A proline in a helix of the carph-isopro domain-containing protein from Sphingomonas is the landmark of this binding site. Its ring offers a small, rigid, nonpolar surface, and a 94-residue minibinder lays two helices against the region around it.

Target sequence, possibly one domain of the protein: MTTFTDHSELIDALGGAAKVAAAPDVATLPVNVRAWAARNRIPPEYWPGVILLAVEKNLPVTAEWLMQTTPPRRRPAQEAQAA

Starting binder: LSPGERRALEAEDARLLKKAKKAFKKEQKASNPLQRHLRGVRREARKFGSRREQRAVGRKHAKKRRPLAKEVQKEFKKFVKITDQIHAINAKLA

Co-folded model of the target and the binder:
Amino acid sequence: MTTFTDHSELIDALGGAAKVAAAPDVATLPVNVRAWAARNRIPPEYWPGVILLAVEKNLPVTAEWLMQTTPPRRRPAQEAQAA
Amino acid sequence: LSPGERRALEAEDARLLKKAKKAFKKEQKASNPLQRHLRGVRREARKFGSRREQRAVGRKHAKKRRPLAKEVQKEFKKFVKITDQIHAINAKLA
Repeated sequence: MTTFTDHSELIDALGGAAKVAAAPDVATLPVNVRAWAARNRIPPEYWPGVILLAVEKNLPVTAEWLMQTTPPRRRPAQEAQAA
Repeated sequence: LSPGERRALEAEDARLLKKAKKAFKKEQKASNPLQRHLRGVRREARKFGSRREQRAVGRKHAKKRRPLAKEVQKEFKKFVKITDQIHAINAKLA
């Protein structure tokens, strides 16, 4: 399937965390992009760079799609109880 | 899609990509001071243990944050308009 349904799959379609992190328009550490993939959430401050990288790879990534595919925030009680 | 139409769309795609890169740089220019400000606010908030106190730090800095965020949103909208145009052209070329 050439379509992707979430932020983690988008990162894979862009070539994986290391390649995304190294892209000049994203320019961050691979560990940060791996965290985005694990949380299935690209921080909004990186959306312009990710959109531009996707455009260069002919992938139809829009700001609307990124908003619609951002997962709901985790409940604090669930995380606090697990600790 | 005729060969002439394809060449015209490909030329427009290249033009829009250049334009998108220029708009991206303007968005980055607006974003950098906002991100520096937010990092400072988070550093201050981290000194407090409660969410109530941490939110109060955020409210304390809202007047400075608001115009920075507004400028970022302005430049982001310009950038997105261009990339949406590129997506539309790429859909015709598919």

All structures and binding effects described here are computed, not measured.

At the start, that proline, target P48, meets F24 and E27 from the binder's first helix and F76 and F79 from its second. The second helix continues past target I51 and V55 to a loop containing target N58, P60 and V61. Each variant is made from the best design so far, the incumbent, and compared with it.

## Variant 1: Q28R, F79L, V80M

With Q28R, F79L and V80M, predicted affinity falls sharply. In the incumbent, binder F79 rests on target P48 and I51, binder V80 meets target A63, and binder Q28 has no lasting partner. The variant cannot be placed reliably, so disrupted nonpolar packing is only a plausible explanation.

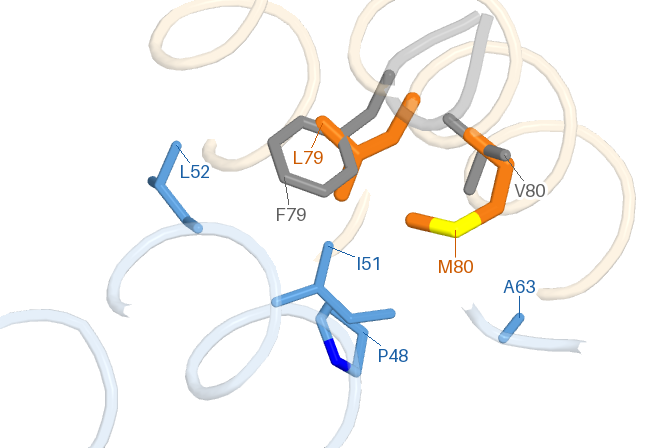
F79L and V80M near target P48, I51, L52 and A63, with old side chains gray, new ones orange and target residues blue. These views use one predicted model apiece and draw its polar contacts as dashes; the text counts only contacts that most of the models share.

## Variant 2: F24M, E27Q, I86L

Predicted affinity is much lower after F24M, E27Q and I86L. Methionine keeps the phenylalanine's contacts with target D25, P48 and L52 but misses G49, while glutamine only grazes target P48. Leucine still meets target V55. Elsewhere, binder K21 leaves target L52, and binder N90 gains a hydrogen bond to the target V55 backbone. A flat ring may cover the glycine better than a flexible chain, though no mutation is isolated.

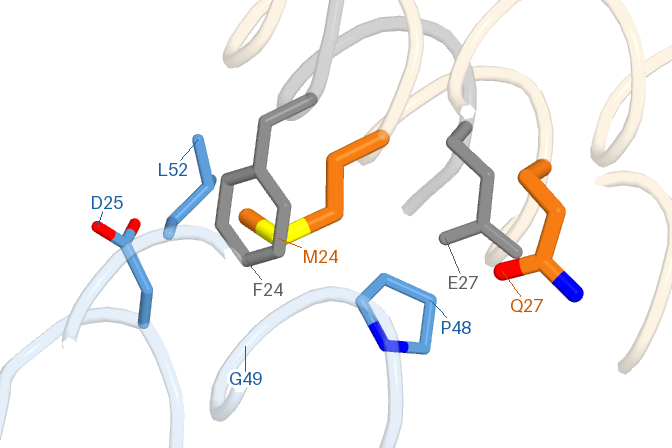
F24M and E27Q beside target D25, P48, G49 and L52.

## Variant 3: K21R, Q28R, I89V

K21R, Q28R and I89V raise predicted affinity, and all are carried forward. Binder R21 gives up the lysine's packing against target L52, keeps its salt bridge to target E56 and adds one to target D25. Binder R28 donates a hydrogen bond to the backbone of that aspartate, while position 89 remains without a steady contact. Arginine's reach and broad hydrogen-bonding tip probably help, although the credit belongs to the set.

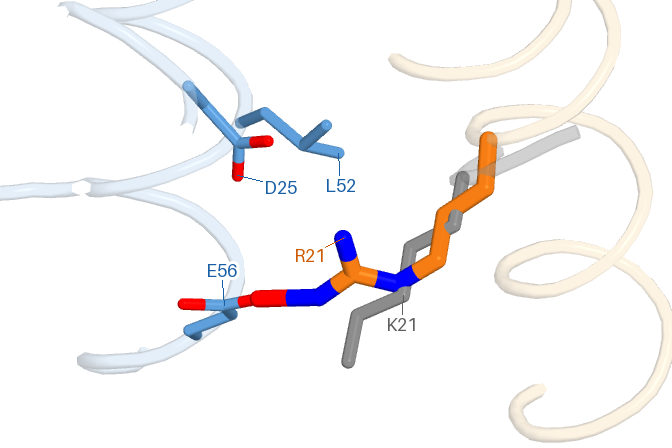
K21R with target D25, L52 and E56.

## Variant 4: Q35D, R51D, V80I

The predicted effect of Q35D, R51D and V80I is strongly negative. Beforehand, binder Q35 lies against target E45, binder R51 near target R75, and binder V80 against target A63. No dependable complex emerges. Aspartate could relieve charge repulsion at position 51 while creating it at 35, and isoleucine could crowd the alanine.

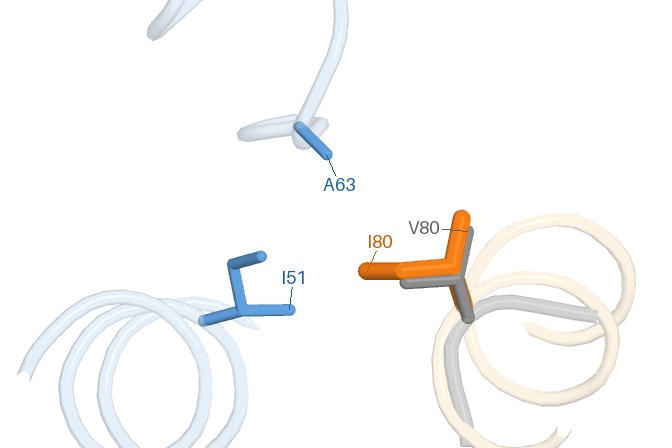
V80I near target I51 and A63.

## Variant 5: L17I, F24Y, V80I

Combining L17I, F24Y and V80I lowers predicted affinity greatly. Binder L17 only brushes target L52 and V55 in the incumbent, whereas binder F24 and V80 are seated on the target. An added hydroxyl or methyl group may fit those seats poorly, but the new binding geometry is too uncertain to tell.

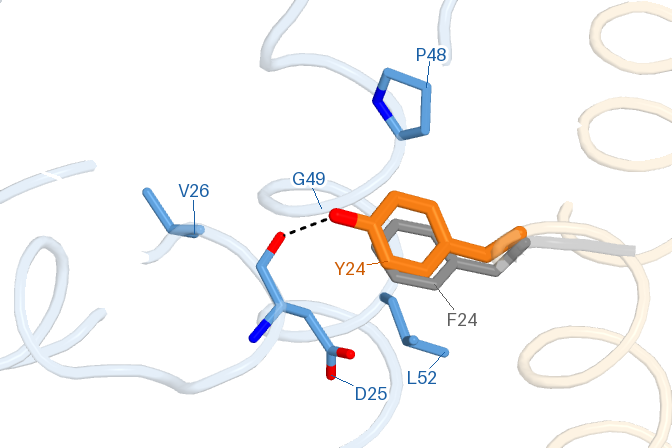
F24Y among target D25, V26, P48, G49 and L52.

## Variant 6: Q35Y, F76N, N90D

Predicted affinity falls steeply with Q35Y, F76N and N90D, and the binder's placement becomes doubtful. The incumbent's F76 covers target W47, P48 and A63, a nonpolar patch that a small amide seems ill suited to fill. The mutations beside target E45 and N58 may contribute too.

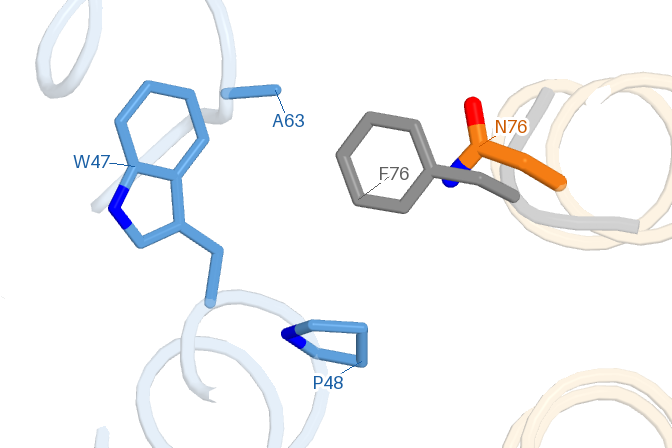
F76N, with the variant overlaid on the earlier design's pose, near target W47, P48 and A63.

## Variant 7: F24H, Q35N, I86Y

F24H, Q35N and I86Y have a large negative predicted effect. Histidine brings a more polar ring to the position facing target P48 and L52, asparagine shortens the reach toward target E45, and tyrosine adds bulk by target V55. Without a trustworthy model of the complex, any of these could be responsible.

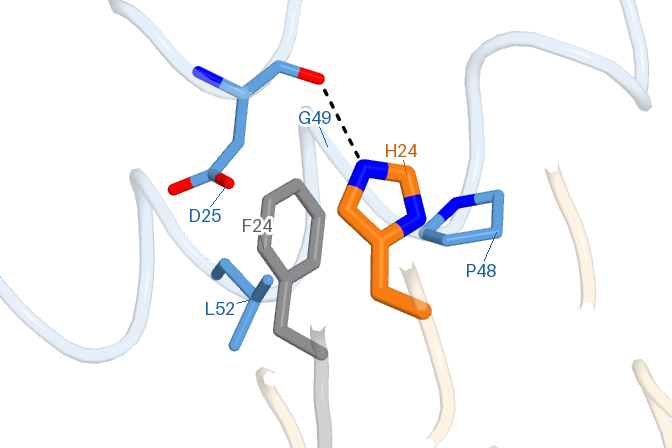
F24H with target D25, P48, G49 and L52.

## Variant 8: R51L, D84T, H87Y

For R51L, D84T and H87Y, predicted affinity is far lower. The incumbent's H87 lies on target P60 and V61 and hydrogen-bonds to the latter's backbone, while binder D84 skims target T62. Tyrosine lacks a ring NH and may be unable to keep that bond, though the new contacts are unresolved. Removing the charge near target R75 does not rescue the set.

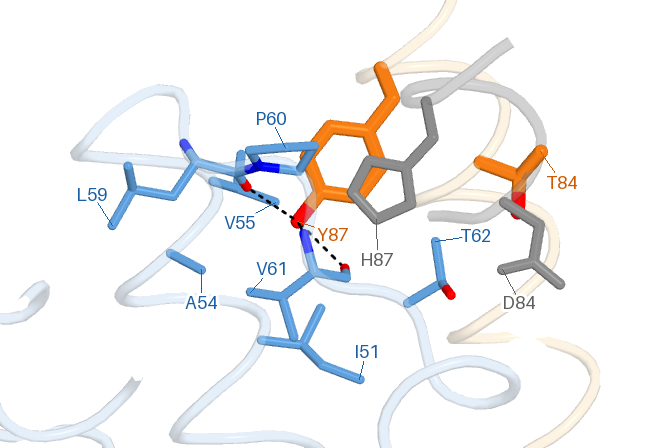
H87Y and D84T beside target residues including V55, P60, V61 and T62.

## Variant 9: E27Q, F76Q, I86V

E27Q, F76Q and I86V send predicted affinity sharply down, leaving no clear binding arrangement. The first two alter neighbors of target P48, and the third trims the side chain on target V55. As in variant 6, replacing the ring at binder position 76 with an amide may sacrifice nonpolar contact.

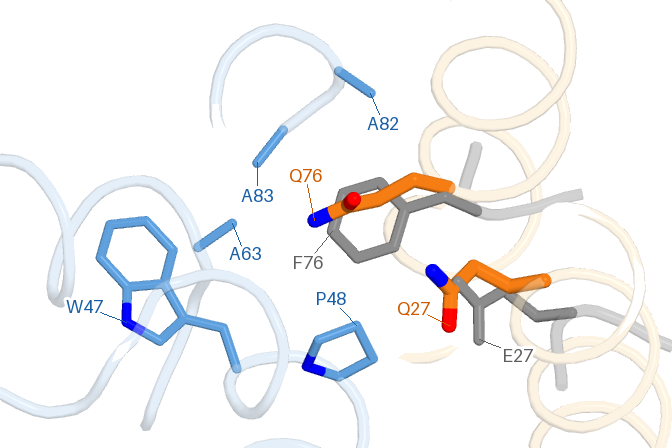
F76Q and E27Q with target residues including W47, P48 and A63.

## Variant 10: R21A, R28K, R51A

After R21A, R28K and R51A, predicted affinity is much lower. Alanine cannot form the salt bridges that binder R21 makes with target D25 and E56, and lysine may not reproduce the bond from binder R28 to the target backbone. These losses could outweigh any relief near target R75, but the modelled complex is unreliable.

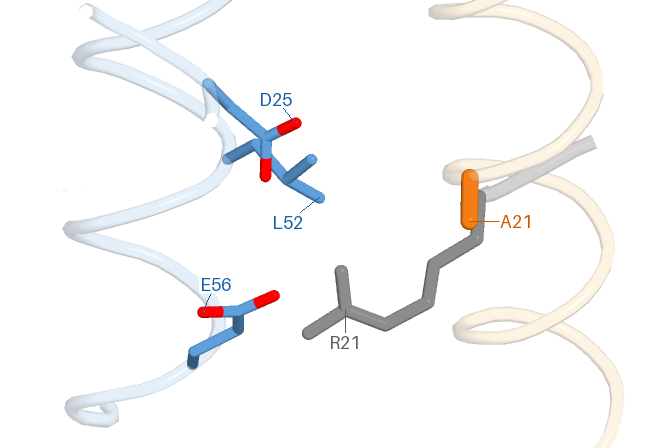
R21A near target D25, L52 and E56.

## Variant 11: F76Y, T83K, D84E

The set F76Y, T83K and D84E is strongly negative in its predicted effect. Binder T83 sits against target I51, where a long, charged lysine may be awkward. The hydroxyl at binder position 76 and the longer acid near target T62 are also suspects, and no credible structure separates them.

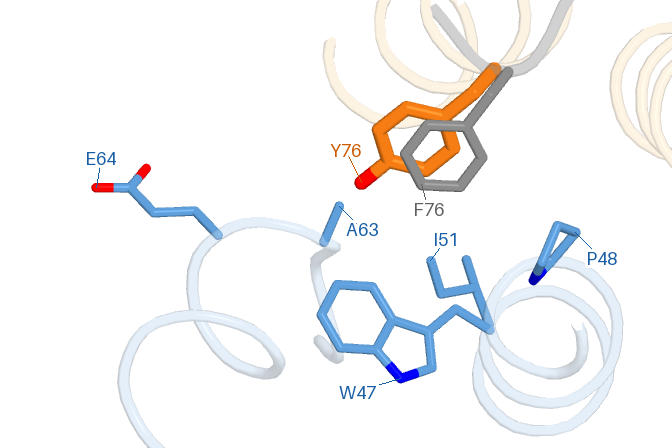
F76Y, with the variant superposed on the earlier design's pose, among target W47, P48, I51, A63 and E64.

## Variant 12: T83A, H87W, N90R

Predicted affinity rises with T83A, H87W and N90R, making this variant the incumbent. Binder W87 preserves the histidine's contacts, including the hydrogen bond to the target V61 backbone, and spreads onto target A54, V55, N58 and L59. Where binder N90 scarcely reaches target N58, arginine hydrogen-bonds to it, and also lies along target V55 and bonds to its backbone. Binder A83 retains only faint contact with target I51. Tryptophan probably suits the loop because it offers more surface while keeping a ring NH, but its share of the gain is not isolated.

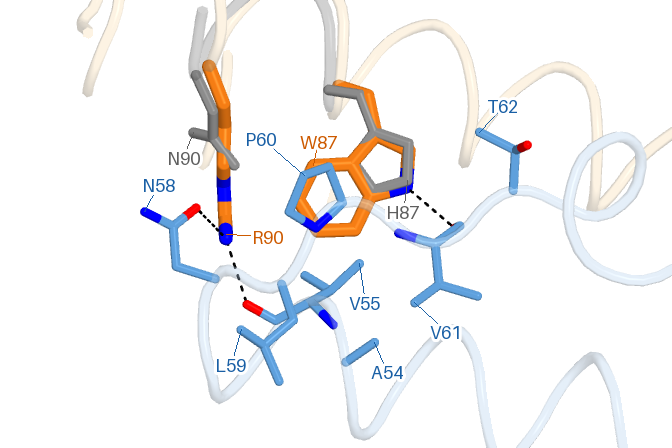
H87W and N90R with target A54, V55 and N58 through T62.

## Variant 13: L17R, F76L, A83L

L17R, F76L and A83L bring a large fall in predicted affinity. Binder R17 and L83 make firmer contact with target V55 and I51, respectively, but binder L76 loses target W47 and A63 and hardly reaches P48. Binder E27, F79 and V80 also part from target P48, I51 and A63, respectively. Hydrophobicity alone appears insufficient at position 76, although the other mutations may also shift the helices.

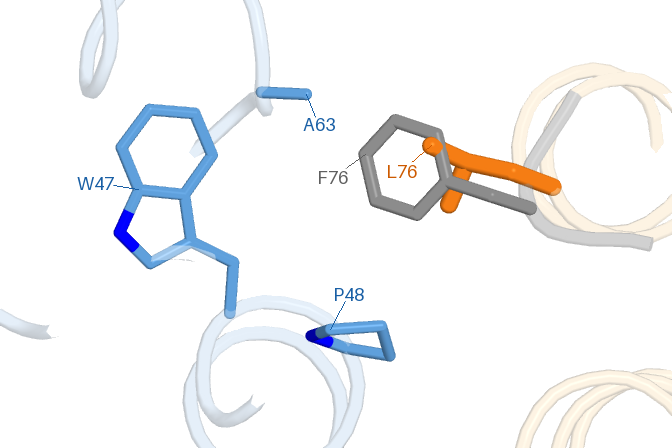
F76L beside target W47, P48 and A63.

## Variant 14: R21K, W87H, R90N

The reversions R21K, W87H and R90N leave predicted affinity far lower. Lysine trades target D25 for L52 and E56, histidine covers only target P60 and V61, and asparagine keeps a bond to target N58 but loses V55. This supports the joint value of the residues replaced, without ranking them.

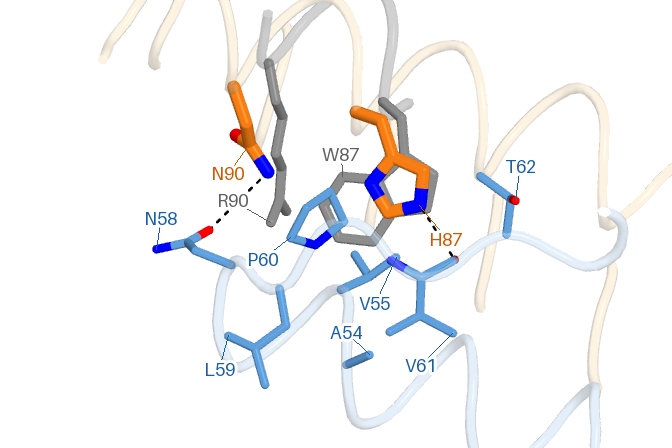
W87H and R90N with target A54, V55 and N58 through T62.

## Variant 15: R28E, R55Y, D84P

With R28E, R55Y and D84P, the predicted effect is heavily negative. Glutamate cannot donate the arginine's hydrogen bond to the target D25 backbone and may be repelled by that acid. Binder position 55 stays without a stable partner, and position 84 still grazes target T62. Proline may distort the second helix, which would fit binder F76 losing target A63 and binder W87 losing its packing against target V61.

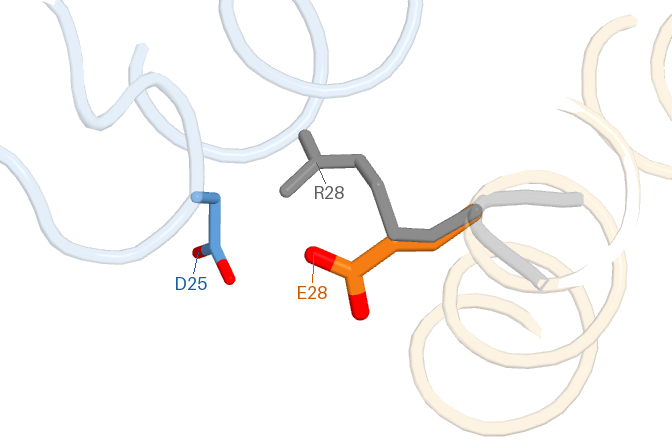
R28E near target D25.

## Variant 16: G49F, R51K, F76E

Predicted affinity falls when the binder takes G49F, R51K and F76E. Its positions 49 and 51 have no persistent target contact before or after. Binder E76 merely brushes target P44 and P48, abandoning W47 and A63, which suggests that a carboxylate suits this patch poorly. The first helix also loses its arginine bonds to target D25 and its glutamine contact with target E45.

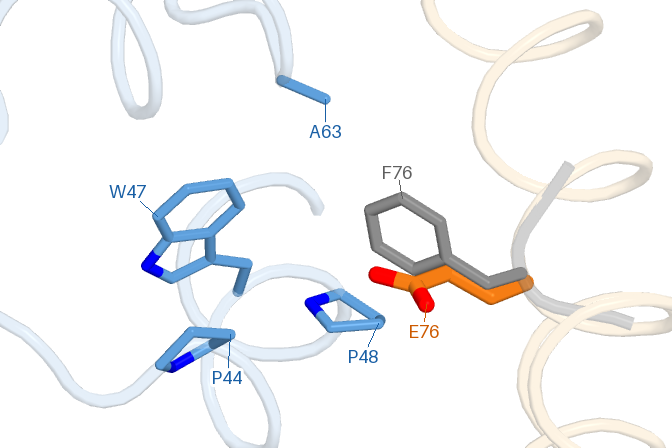
F76E with target P44, W47, P48 and A63.

## Variant 17: L17F, F76K, R90L

L17F, F76K and R90L lower predicted affinity by a wide margin. Lysine replaces the ring over target W47 and P48 with a charged chain, leucine cannot make the arginine's hydrogen bonds to target V55 and N58, and phenylalanine adds bulk near target L52. These remain possible causes, since the variant's position on the target is uncertain.

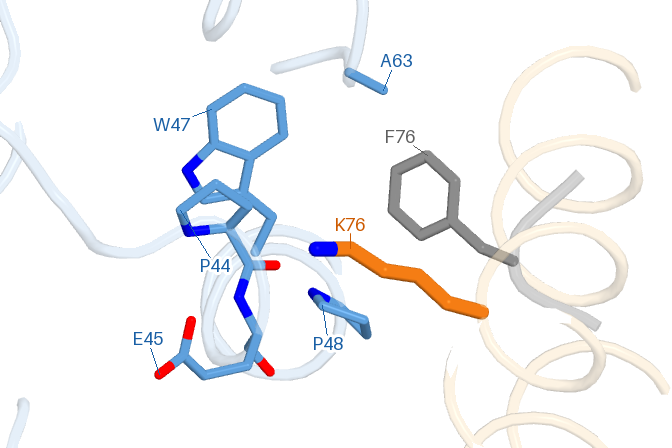
F76K among target P44, E45, W47, P48 and A63.

## What the target favors

The best design overall is variant 12, which carries K21R, Q28R, T83A, H87W, I89V and N90R. Its predicted affinity is far higher than the starting binder's, and its interface is modelled with confidence.

Final binder: LSPGERRALEAEDARLLKKARKAFKKERKASNPLQRHLRGVRREARKFGSRREQRAVGRKHAKKRRPLAKEVQKEFKKFVKIADQIWAVRAKLA

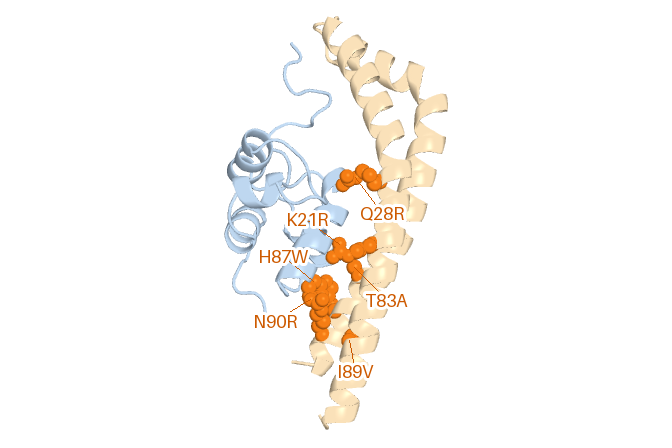
The final complex, with the target pale blue, the binder pale orange and side chains that differ from the start as orange spheres.

The predictions favor phenylalanines at binder positions 24, 76 and 79 around target P48, supported by binder E27. Binder V80 and I86 supply aliphatic contacts to target A63 and V55, and a neutral Q35 lies against target E45. On one flank, the favored design uses arginines at 21 and 28 to engage the side chain and backbone of target D25. On the other, it uses a large hydrogen-bonding ring, W87, and a long donor, R90, to engage the target from A54 to V61.

The predictions disfavor sets that replace those phenylalanines, even with other nonpolar or aromatic residues, as well as sets that enlarge binder V80, remove the flanking hydrogen-bond donors or put proline in the second helix. Because every mutation comes with others, these preferences are firmer for combinations than for single residues: Q28R appears in both a steep predicted loss and a predicted gain.